The target was an ABM domain-containing protein.

Target sequence: MSDIAPATLPEPPYYVVVFSALITKGCEDYDERAAHMLELAFEQPGFLGIDSALSGSGLGITVSYWRDDASIRAWRDQAEHAVTRAEGRERWYEKFVVHVARVERSYSYTRPARS

Starting binder sequence: SDEEFLEREYRRFNRRMYKFIFKALDKLIKATDDPEILARLRQTKKELKEVKRENGDKDALAIALLQTLLNAAVQIFQEIDQ

The two are predicted to dock like this:
Amino acid sequence: MSDIAPATLPEPPYYVVVFSALITKGCEDYDERAAHMLELAFEQPGFLGIDSALSGSGLGITVSYWRDDASIRAWRDQAEHAVTRAEGRERWYEKFVVHVARVERSYSYTRPARS
Amino acid sequence: SDEEFLEREYRRFNRRMYKFIFKALDKLIKATDDPEILARLRQTKKELKEVKRENGDKDALAIALLQTLLNAAVQIFQEIDQ
């Protein structure tokens, strides 16, 4: 298996959604909702990948990558129809913020093989 | 405790991610008959099984490996979708 790696993306421009959240303890349906949201994203033709990390403090950061803004809107519209948004947000998160941005430039580095 | 809470959240999240990634790989395998793409998809699925066996549903390392595998599947899907 390959080592852990961030998402491999095409050349810019593309879009990013940064979701930063502090997760509510004890939410029983969080994992089902999270999986459904990822399923909807994966089914969108413009979904390019995802990077996510959860800290020991409970702060989670998820960066999803998208070909265009229309794909992001389509994903969010489907998600809104699938769940009661206000109730779900209060049950899953203590707080969260979402940033949507267009990526104009990117840079990558891969350490050369050690010898 | 907060540590015990996070460990439960890691376990729940990881179990859902394993299920989702297996389902996604199976869909992609059904969506193509290109032998080279099929070999890559089946190799990715084999690696997912190994990650699940060796790490179970615990901790941040499993999360990072699962996301690496998900991104590999998405990259392969983009090749099919062309």
């Amino acid at each position: 298996m390959s080592d852990i790696a961030p998402a491999t993306l095409p050349e810019p421009p593309y879009y990013v959604v940064v979701f930063s959240a502090l997760i509510t303890k004890g939410c029983e349906d969080y994992d089902e909702r999270a999986a459904h949201m990822l399923e909807l994203a994966f089914e969108q033709p413009g979904f390019l990948g995802i990077d996510s990390a959860l800290s020991g403090s409970g702060l989670g950061i998820t960066v999803s990558y998208w070909r265009d803004d229309a794909s992001i809107r389509a994903w969010r519209d489907q998600a809104e129809h699938a769940v009661t948004r206000a109730e779900g947000r209060e049950r899953w998160y203590e707080k969260f913020v979402v940033h949507v941005a267009r990526v104009e430039r990117s840079y990558s580095y891969t350490r050369p093989a050690r010898s | 405790s907060d540590e015990e809470f996070l460990e439960r959240e890691y376990r729940r999240f990881n179990r859902r991610m394993y299920k989702f990634i297996f389902k996604a790989l199976d869909k992609l395998i059904k969506a193509t008959d290109d032998p080279e793409i099929l070999a890559r998809l089946r190799q990715t699925k084999k690696e997912l099984k190994e990650v699940k066996r060796e790490n179970g549903d615990k901790d941040a390392l499993a999360i990072a490996l699962l996301q690496t595998l998900l991104n590999a599947a998405v990259q392969i899907f983009q090749e099919i979708d062309q």

All structures and binding outcomes described here were computed predictions, not experimental measurements.

The first variant carried F5Q in binder helix 1, where F5 had rested against target K25. It was flagged for a predicted loss of affinity, and the starting design remained the baseline. The variant could not be placed reliably on the target, so its contacts were unknown; a large nonpolar side chain may have been needed here.

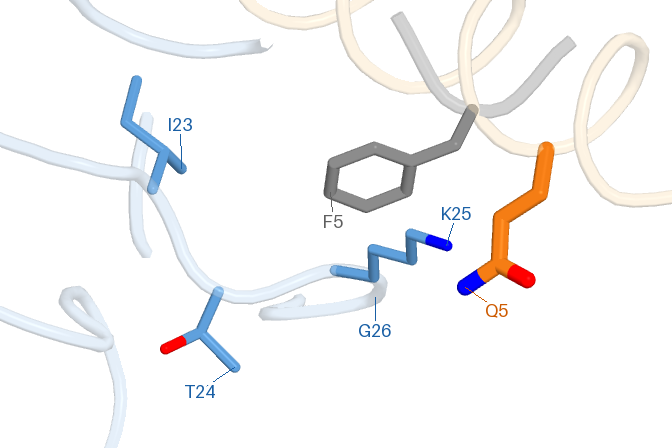
F5Q overlaid on the baseline pose near target I23 and K25, with the old side chain gray, the new one orange and target residues blue. Each close-up shows one of several predicted models, with close polar atoms joined by dashes; the discussion ignores those that don't recur across predictions.

K27R altered a helix 1 lysine that formed a salt bridge with target E43. Its predicted effect was neither stronger nor weaker binding, and it was not kept. Arginine made the same bridge, suggesting that either positive side chain served.

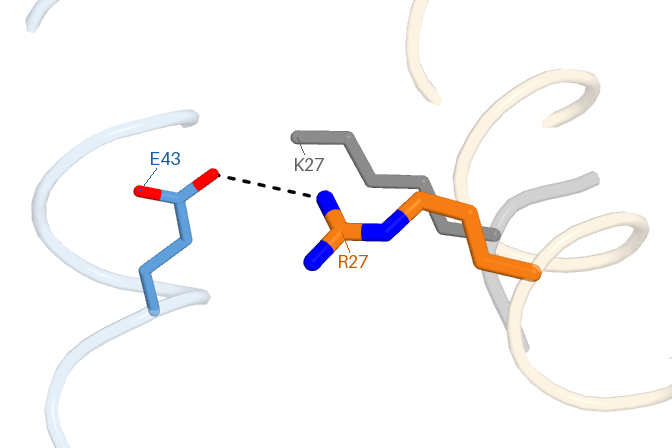
K27R beside target E43.

E9F replaced a helix 1 glutamate that only grazed target C27 and Y30. Against the baseline, this variant was predicted to bind far more tightly, and it became the new baseline. F9 packed against target Y30, D31, A34 and L54. Nearby, binder D2, F5 and L6 gained contacts with target G56, I23 and S55, respectively, although D2 lost its salt bridge to target K25. The ring probably filled a largely nonpolar site that was ill suited to a carboxylate, especially beside acidic target D31.

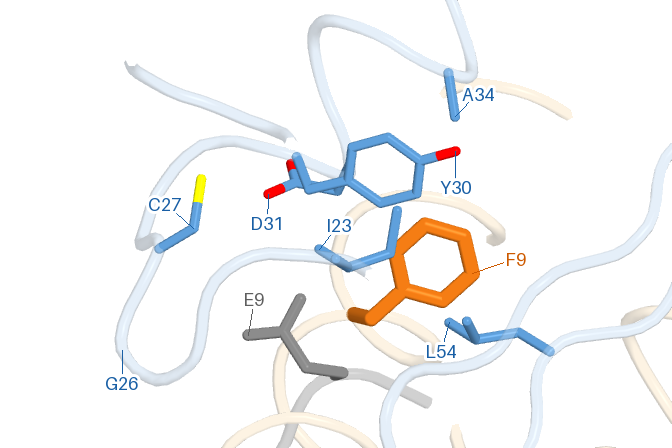
E9F among target C27, Y30, D31, A34 and L54.

E47Q neutralized a helix 2 glutamate that hydrogen-bonded to target S2. The binder bearing it was expected to hold the target as well as the baseline, which stayed in place. Q47 had no persistent target contact, implying that the hydrogen bond contributed little.

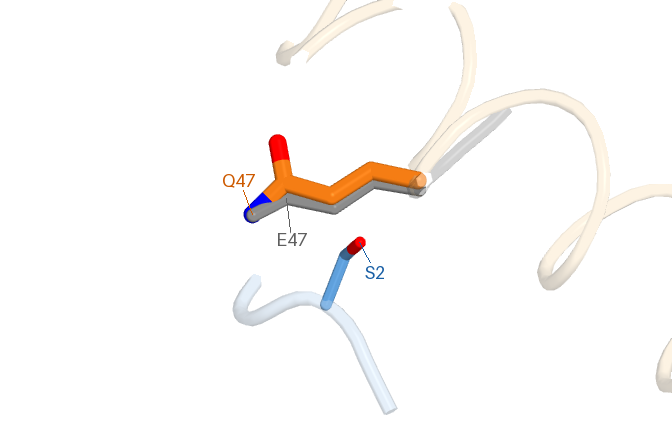
E47Q beside target S2.

F20N put a small amide in place of a helix 1 ring that lay against target E39 and F42. The prediction flagged a large affinity loss, and the mutation was dropped. N20 hydrogen-bonded to target E39 but no longer reached F42, while binder R12 lost its salt bridges to target D31 and E32. The polar contact apparently could not replace aromatic packing.

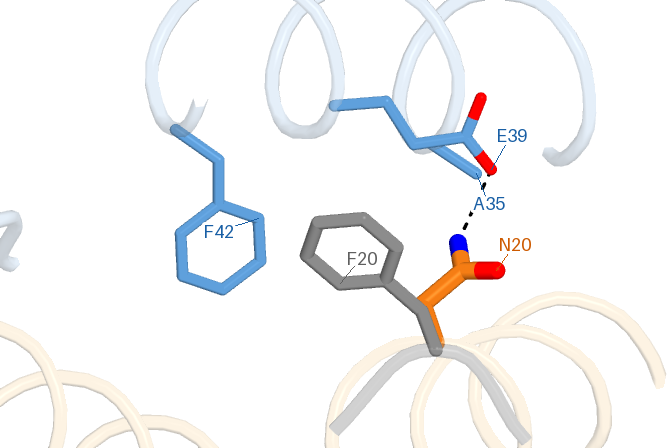
F20N with target A35, E39 and F42.

R8K changed a helix 1 arginine that both packed against target E28 and formed a salt bridge with it. The expected effect on binding was negligible, so R8 was retained. Lysine preserved the bridge without the packing, which suggested that arginine's broader head group was dispensable.

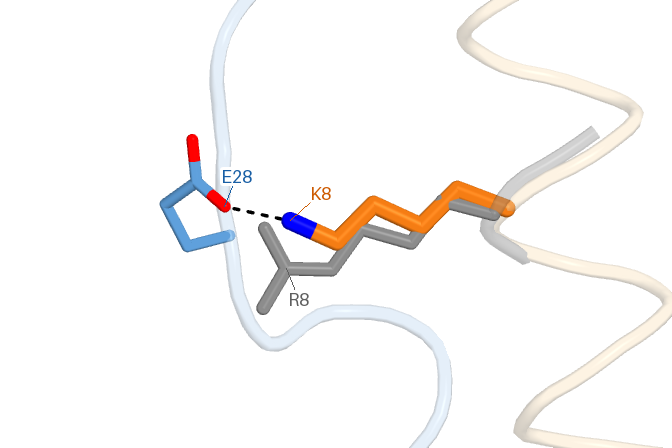
R8K beside target E28.

V74M lengthened a helix 3 residue nestled against target F42, F47 and L48. Relative to the baseline, the variant was predicted to bind more weakly and was set aside. M74 still touched target F42 and F47 but not L48. Compact, branched valine probably fitted this hydrophobic patch better than a long, flexible chain.

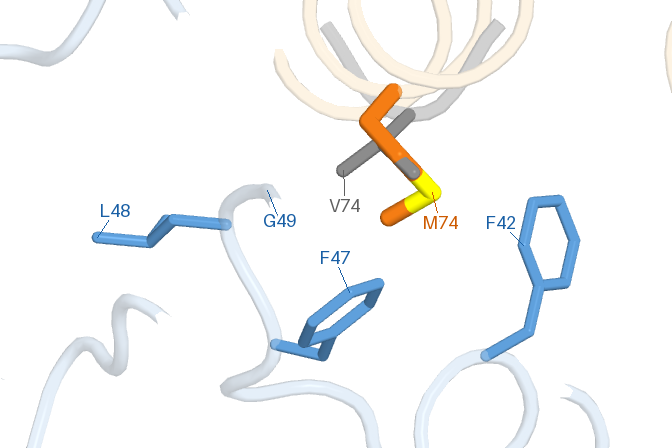
V74M with target F42, F47 and L48.

R16S shortened a helix 1 arginine that lay over target A35 and formed a salt bridge with target E39. The resulting binder was predicted to hold the target less well than the baseline and was not kept. Serine lost the bridge and only brushed target A35, while binder F9 and M17 lost contact with target A34 and A35, respectively. Both reach and charge may have mattered.

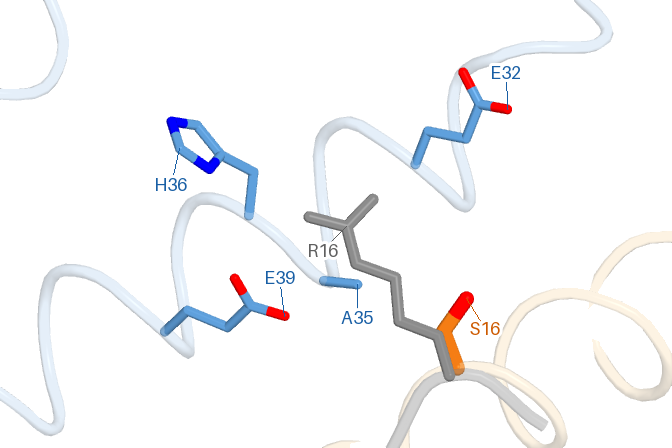
R16S with target E32, A35 and E39.

L6Y introduced a phenol ring where a helix 1 leucine contacted target L54, S55 and G56. It registered as having little effect on predicted affinity, and L6 stayed. Tyrosine kept that packing and added hydrogen bonds to the backbone of target S55, G56 and G58. These may merely have replaced bonds to water, or been offset by contacts lost elsewhere.

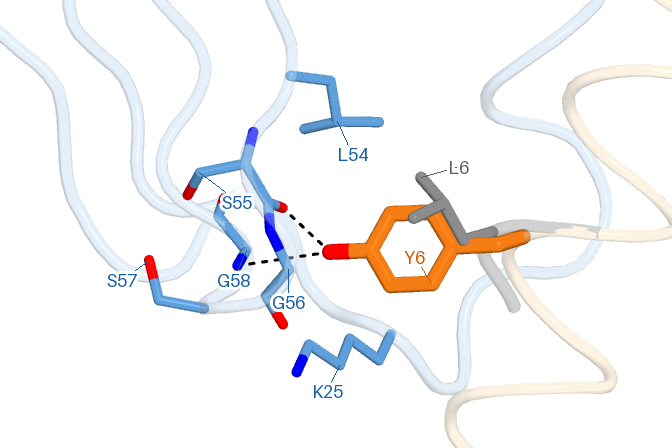
L6Y with target L54, S55, G56 and G58.

F5V removed the helix 1 ring that, in this baseline, sat against target I23 and L54. The computed effect was weaker binding, so F5 was retained. Valine made no lasting target contact, and binder R8 lost its interactions with target E28. Together with F5Q, this suggested that the position needed size as well as hydrophobicity.

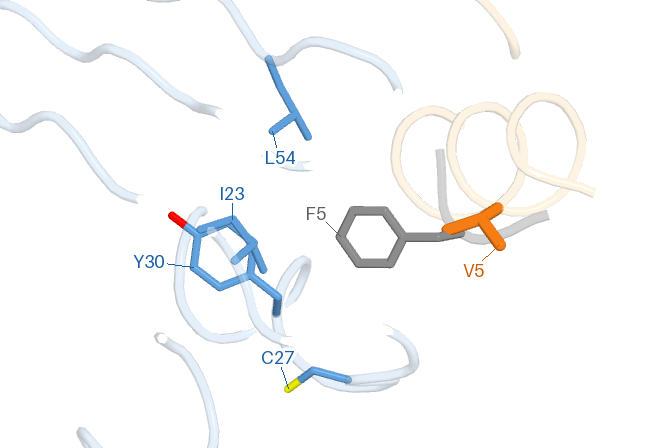
F5V with target I23, C27, Y30 and L54.

A73L enlarged a helix 3 alanine that scarcely reached target F42. Variant and baseline were predicted to bind about equally, and the mutation was not carried forward. Leucine did pack against target F42, so the contacts did not explain the absence of a gain.

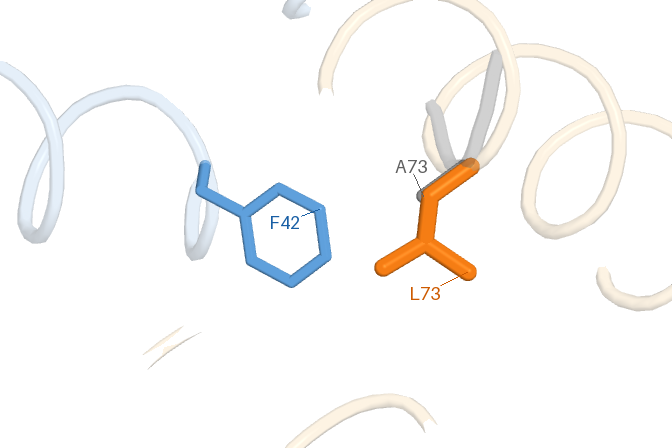
A73L beside target F42.

R16K substituted lysine for the helix 1 arginine that contacted target A35 and paired with target E39. The binder carrying it was expected to attach as well as the baseline, which was left unchanged. K16 lay against target E32 and A35 and formed a salt bridge with target D31 instead. Taken with R16S, this suggested that a long, positive side chain mattered more than its particular acidic partner.

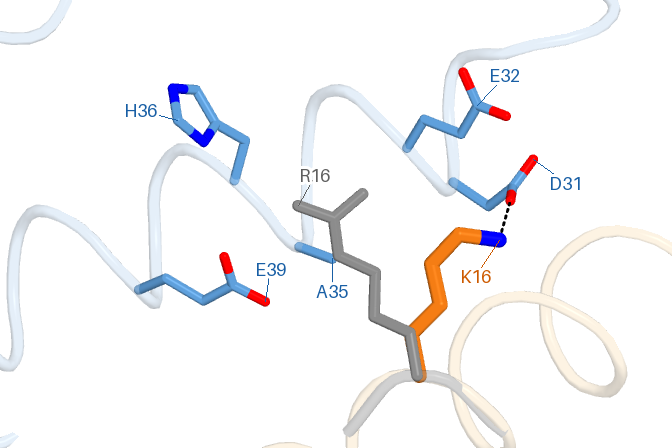
R16K with target D31, E32, A35 and E39.

F77K replaced a helix 3 phenylalanine that had no consistent contact with the target. It was flagged for a predicted affinity gain and joined E9F in the baseline. K77 packed against target F42, and binder D2 regained its salt bridge to target K25, although binder Q67 lost its packing with target S52. The flexible lysine chain may have reached the target ring more readily while bringing positive charge toward acidic target E43, though no salt bridge appeared there.

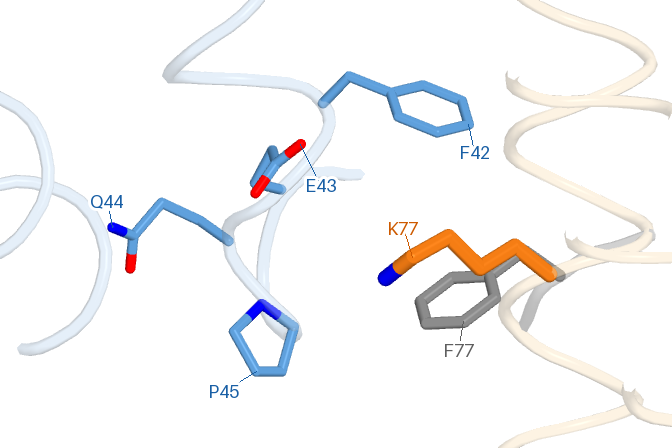
F77K with target F42, E43, Q44 and P45.

I63Y changed a helix 3 isoleucine that likewise lacked a stable target contact. Its predicted effect was stronger binding, and it was added to the baseline. Y63 packed against target S52 and hydrogen-bonded to it, and binder Q67 recovered its packing there. Elsewhere, binder R8 gained a hydrogen bond to the backbone of target E28, while binder T68 lost contact with target I4. Tyrosine's length and hydroxyl probably bridged a gap that isoleucine could not.

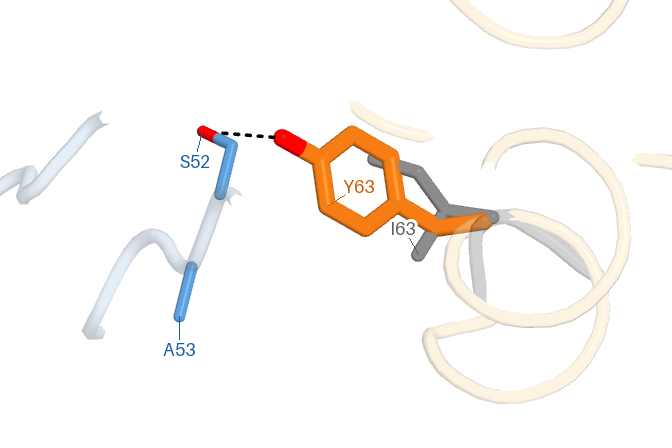
I63Y beside target S52 and A53.

L70I moved the branch point of a helix 3 side chain that rested on target L38 and F42. Compared with the baseline, the variant had much the same computed binding, and L70 stayed. Isoleucine only skimmed those target residues, so looser packing seemed to be tolerated here.

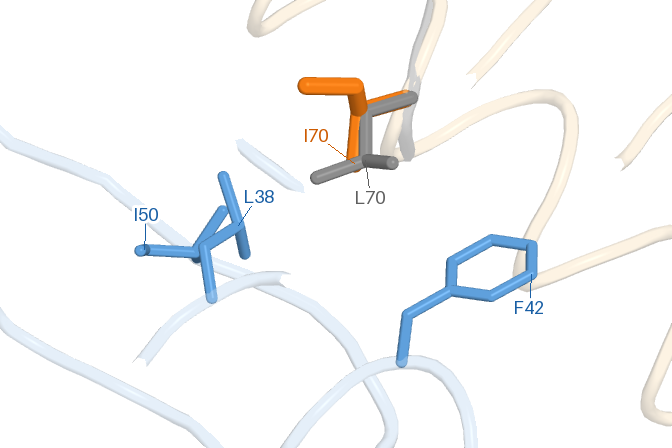
L70I with target L38, F42 and I50.

K77R exchanged the helix 3 lysine lying against target F42 for arginine. This binder was predicted to hold the target about as firmly as the baseline and was not adopted. R77 kept the packing and added hydrogen bonds to the backbone of target F42 and Q44. The long chain and positive charge shared by both residues probably supplied most of the benefit.

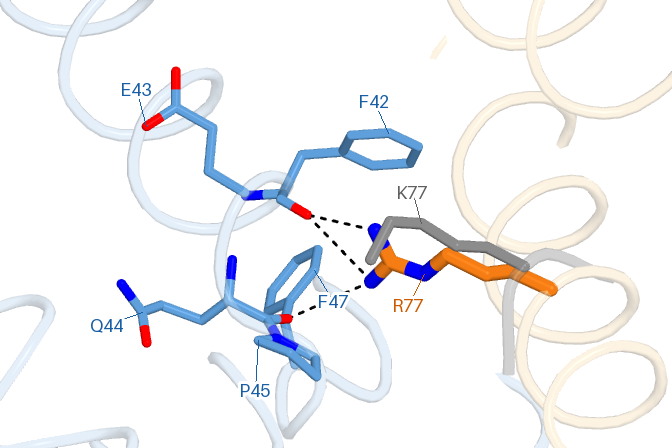
K77R with target F42, E43 and Q44.

A64E placed an acid at a helix 3 position that touched target I4. The prediction indicated no appreciable change in affinity, and A64 was retained. Glutamate maintained the contact, perhaps through its methylene groups while the carboxylate faced solvent.

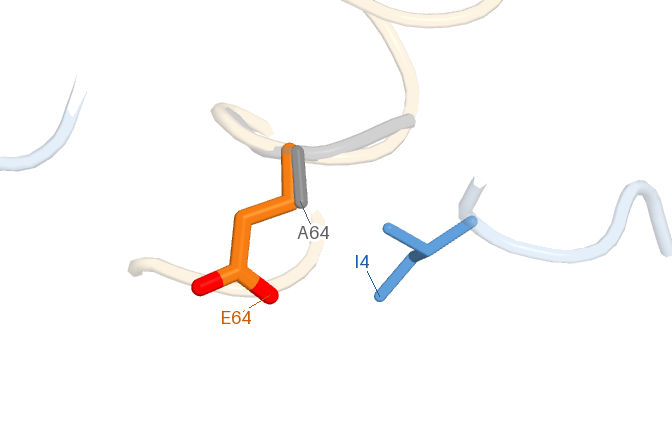
A64E beside target I4.

E47D shortened the helix 2 glutamate that hydrogen-bonded to target S2. Binding was expected to become neither stronger nor weaker, and the baseline stood. Aspartate did not stay in contact with the target. As with E47Q, the bond to the target's N-terminal loop appeared dispensable.

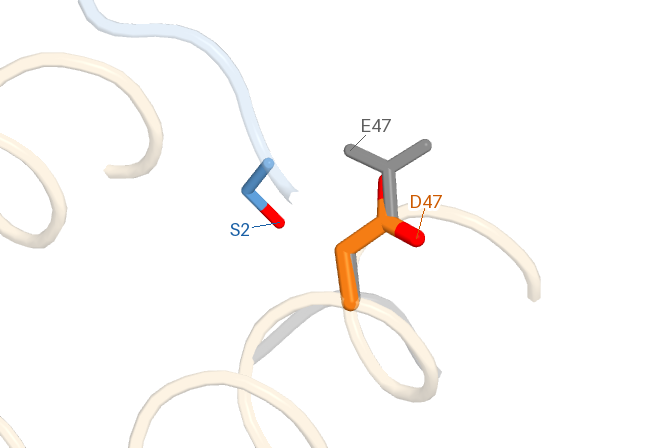
E47D beside target S2.

K77E reversed the charge of the helix 3 lysine that contacted target F42. Against the baseline, this variant was predicted to bind far more weakly, and it was discarded. No reliable bound arrangement emerged, leaving its contacts unknown. Repulsion from target E43 was a plausible cause, consistent with lysine and arginine faring alike and neutral phenylalanine faring less well than lysine.

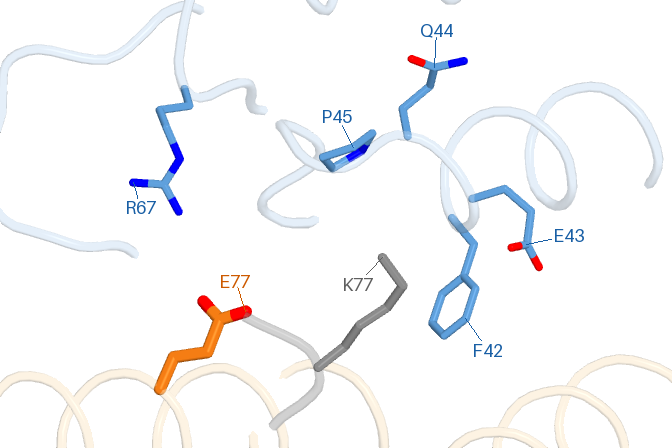
K77E overlaid on the baseline pose near target F42, E43, Q44, P45 and R67.

The best design overall carried E9F, F77K and I63Y. It was predicted to bind far better than the starting design, and its interface was modelled with confidence.

Final binder sequence: SDEEFLERFYRRFNRRMYKFIFKALDKLIKATDDPEILARLRQTKKELKEVKRENGDKDALAYALLQTLLNAAVQIKQEIDQ

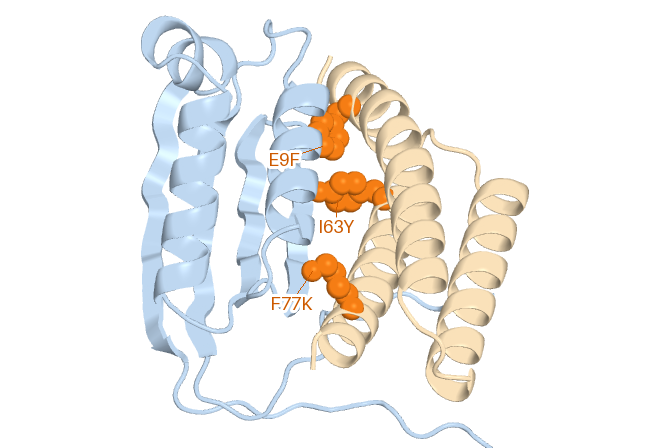
The final complex, with the target pale blue, the binder pale orange and the side chains introduced by E9F, I63Y and F77K as orange spheres.

Overall, the predictions favored an interface carried by binder helices 1 and 3. On helix 1, they favored large aromatic side chains: F5 against target I23 and L54, F9 among target Y30, A34 and L54, and F20 against target E39 and F42. Binder position 16 called for arginine or lysine facing the target's acidic helix. On helix 3, the preferred residues were tyrosine at 63 to reach target S52, compact valine at 74 against target F42, F47 and L48, and lysine or arginine at 77 beside target F42.

The substitutions tested at binder positions 6, 8, 27, 47, 64, 70 and 73 made little predicted difference, even when they added hydrogen bonds or packing. The predictions argued against small or polar replacements at binder position 5, serine at 16 and methionine at 74, and most strongly against asparagine at 20 and glutamate at 9 or 77.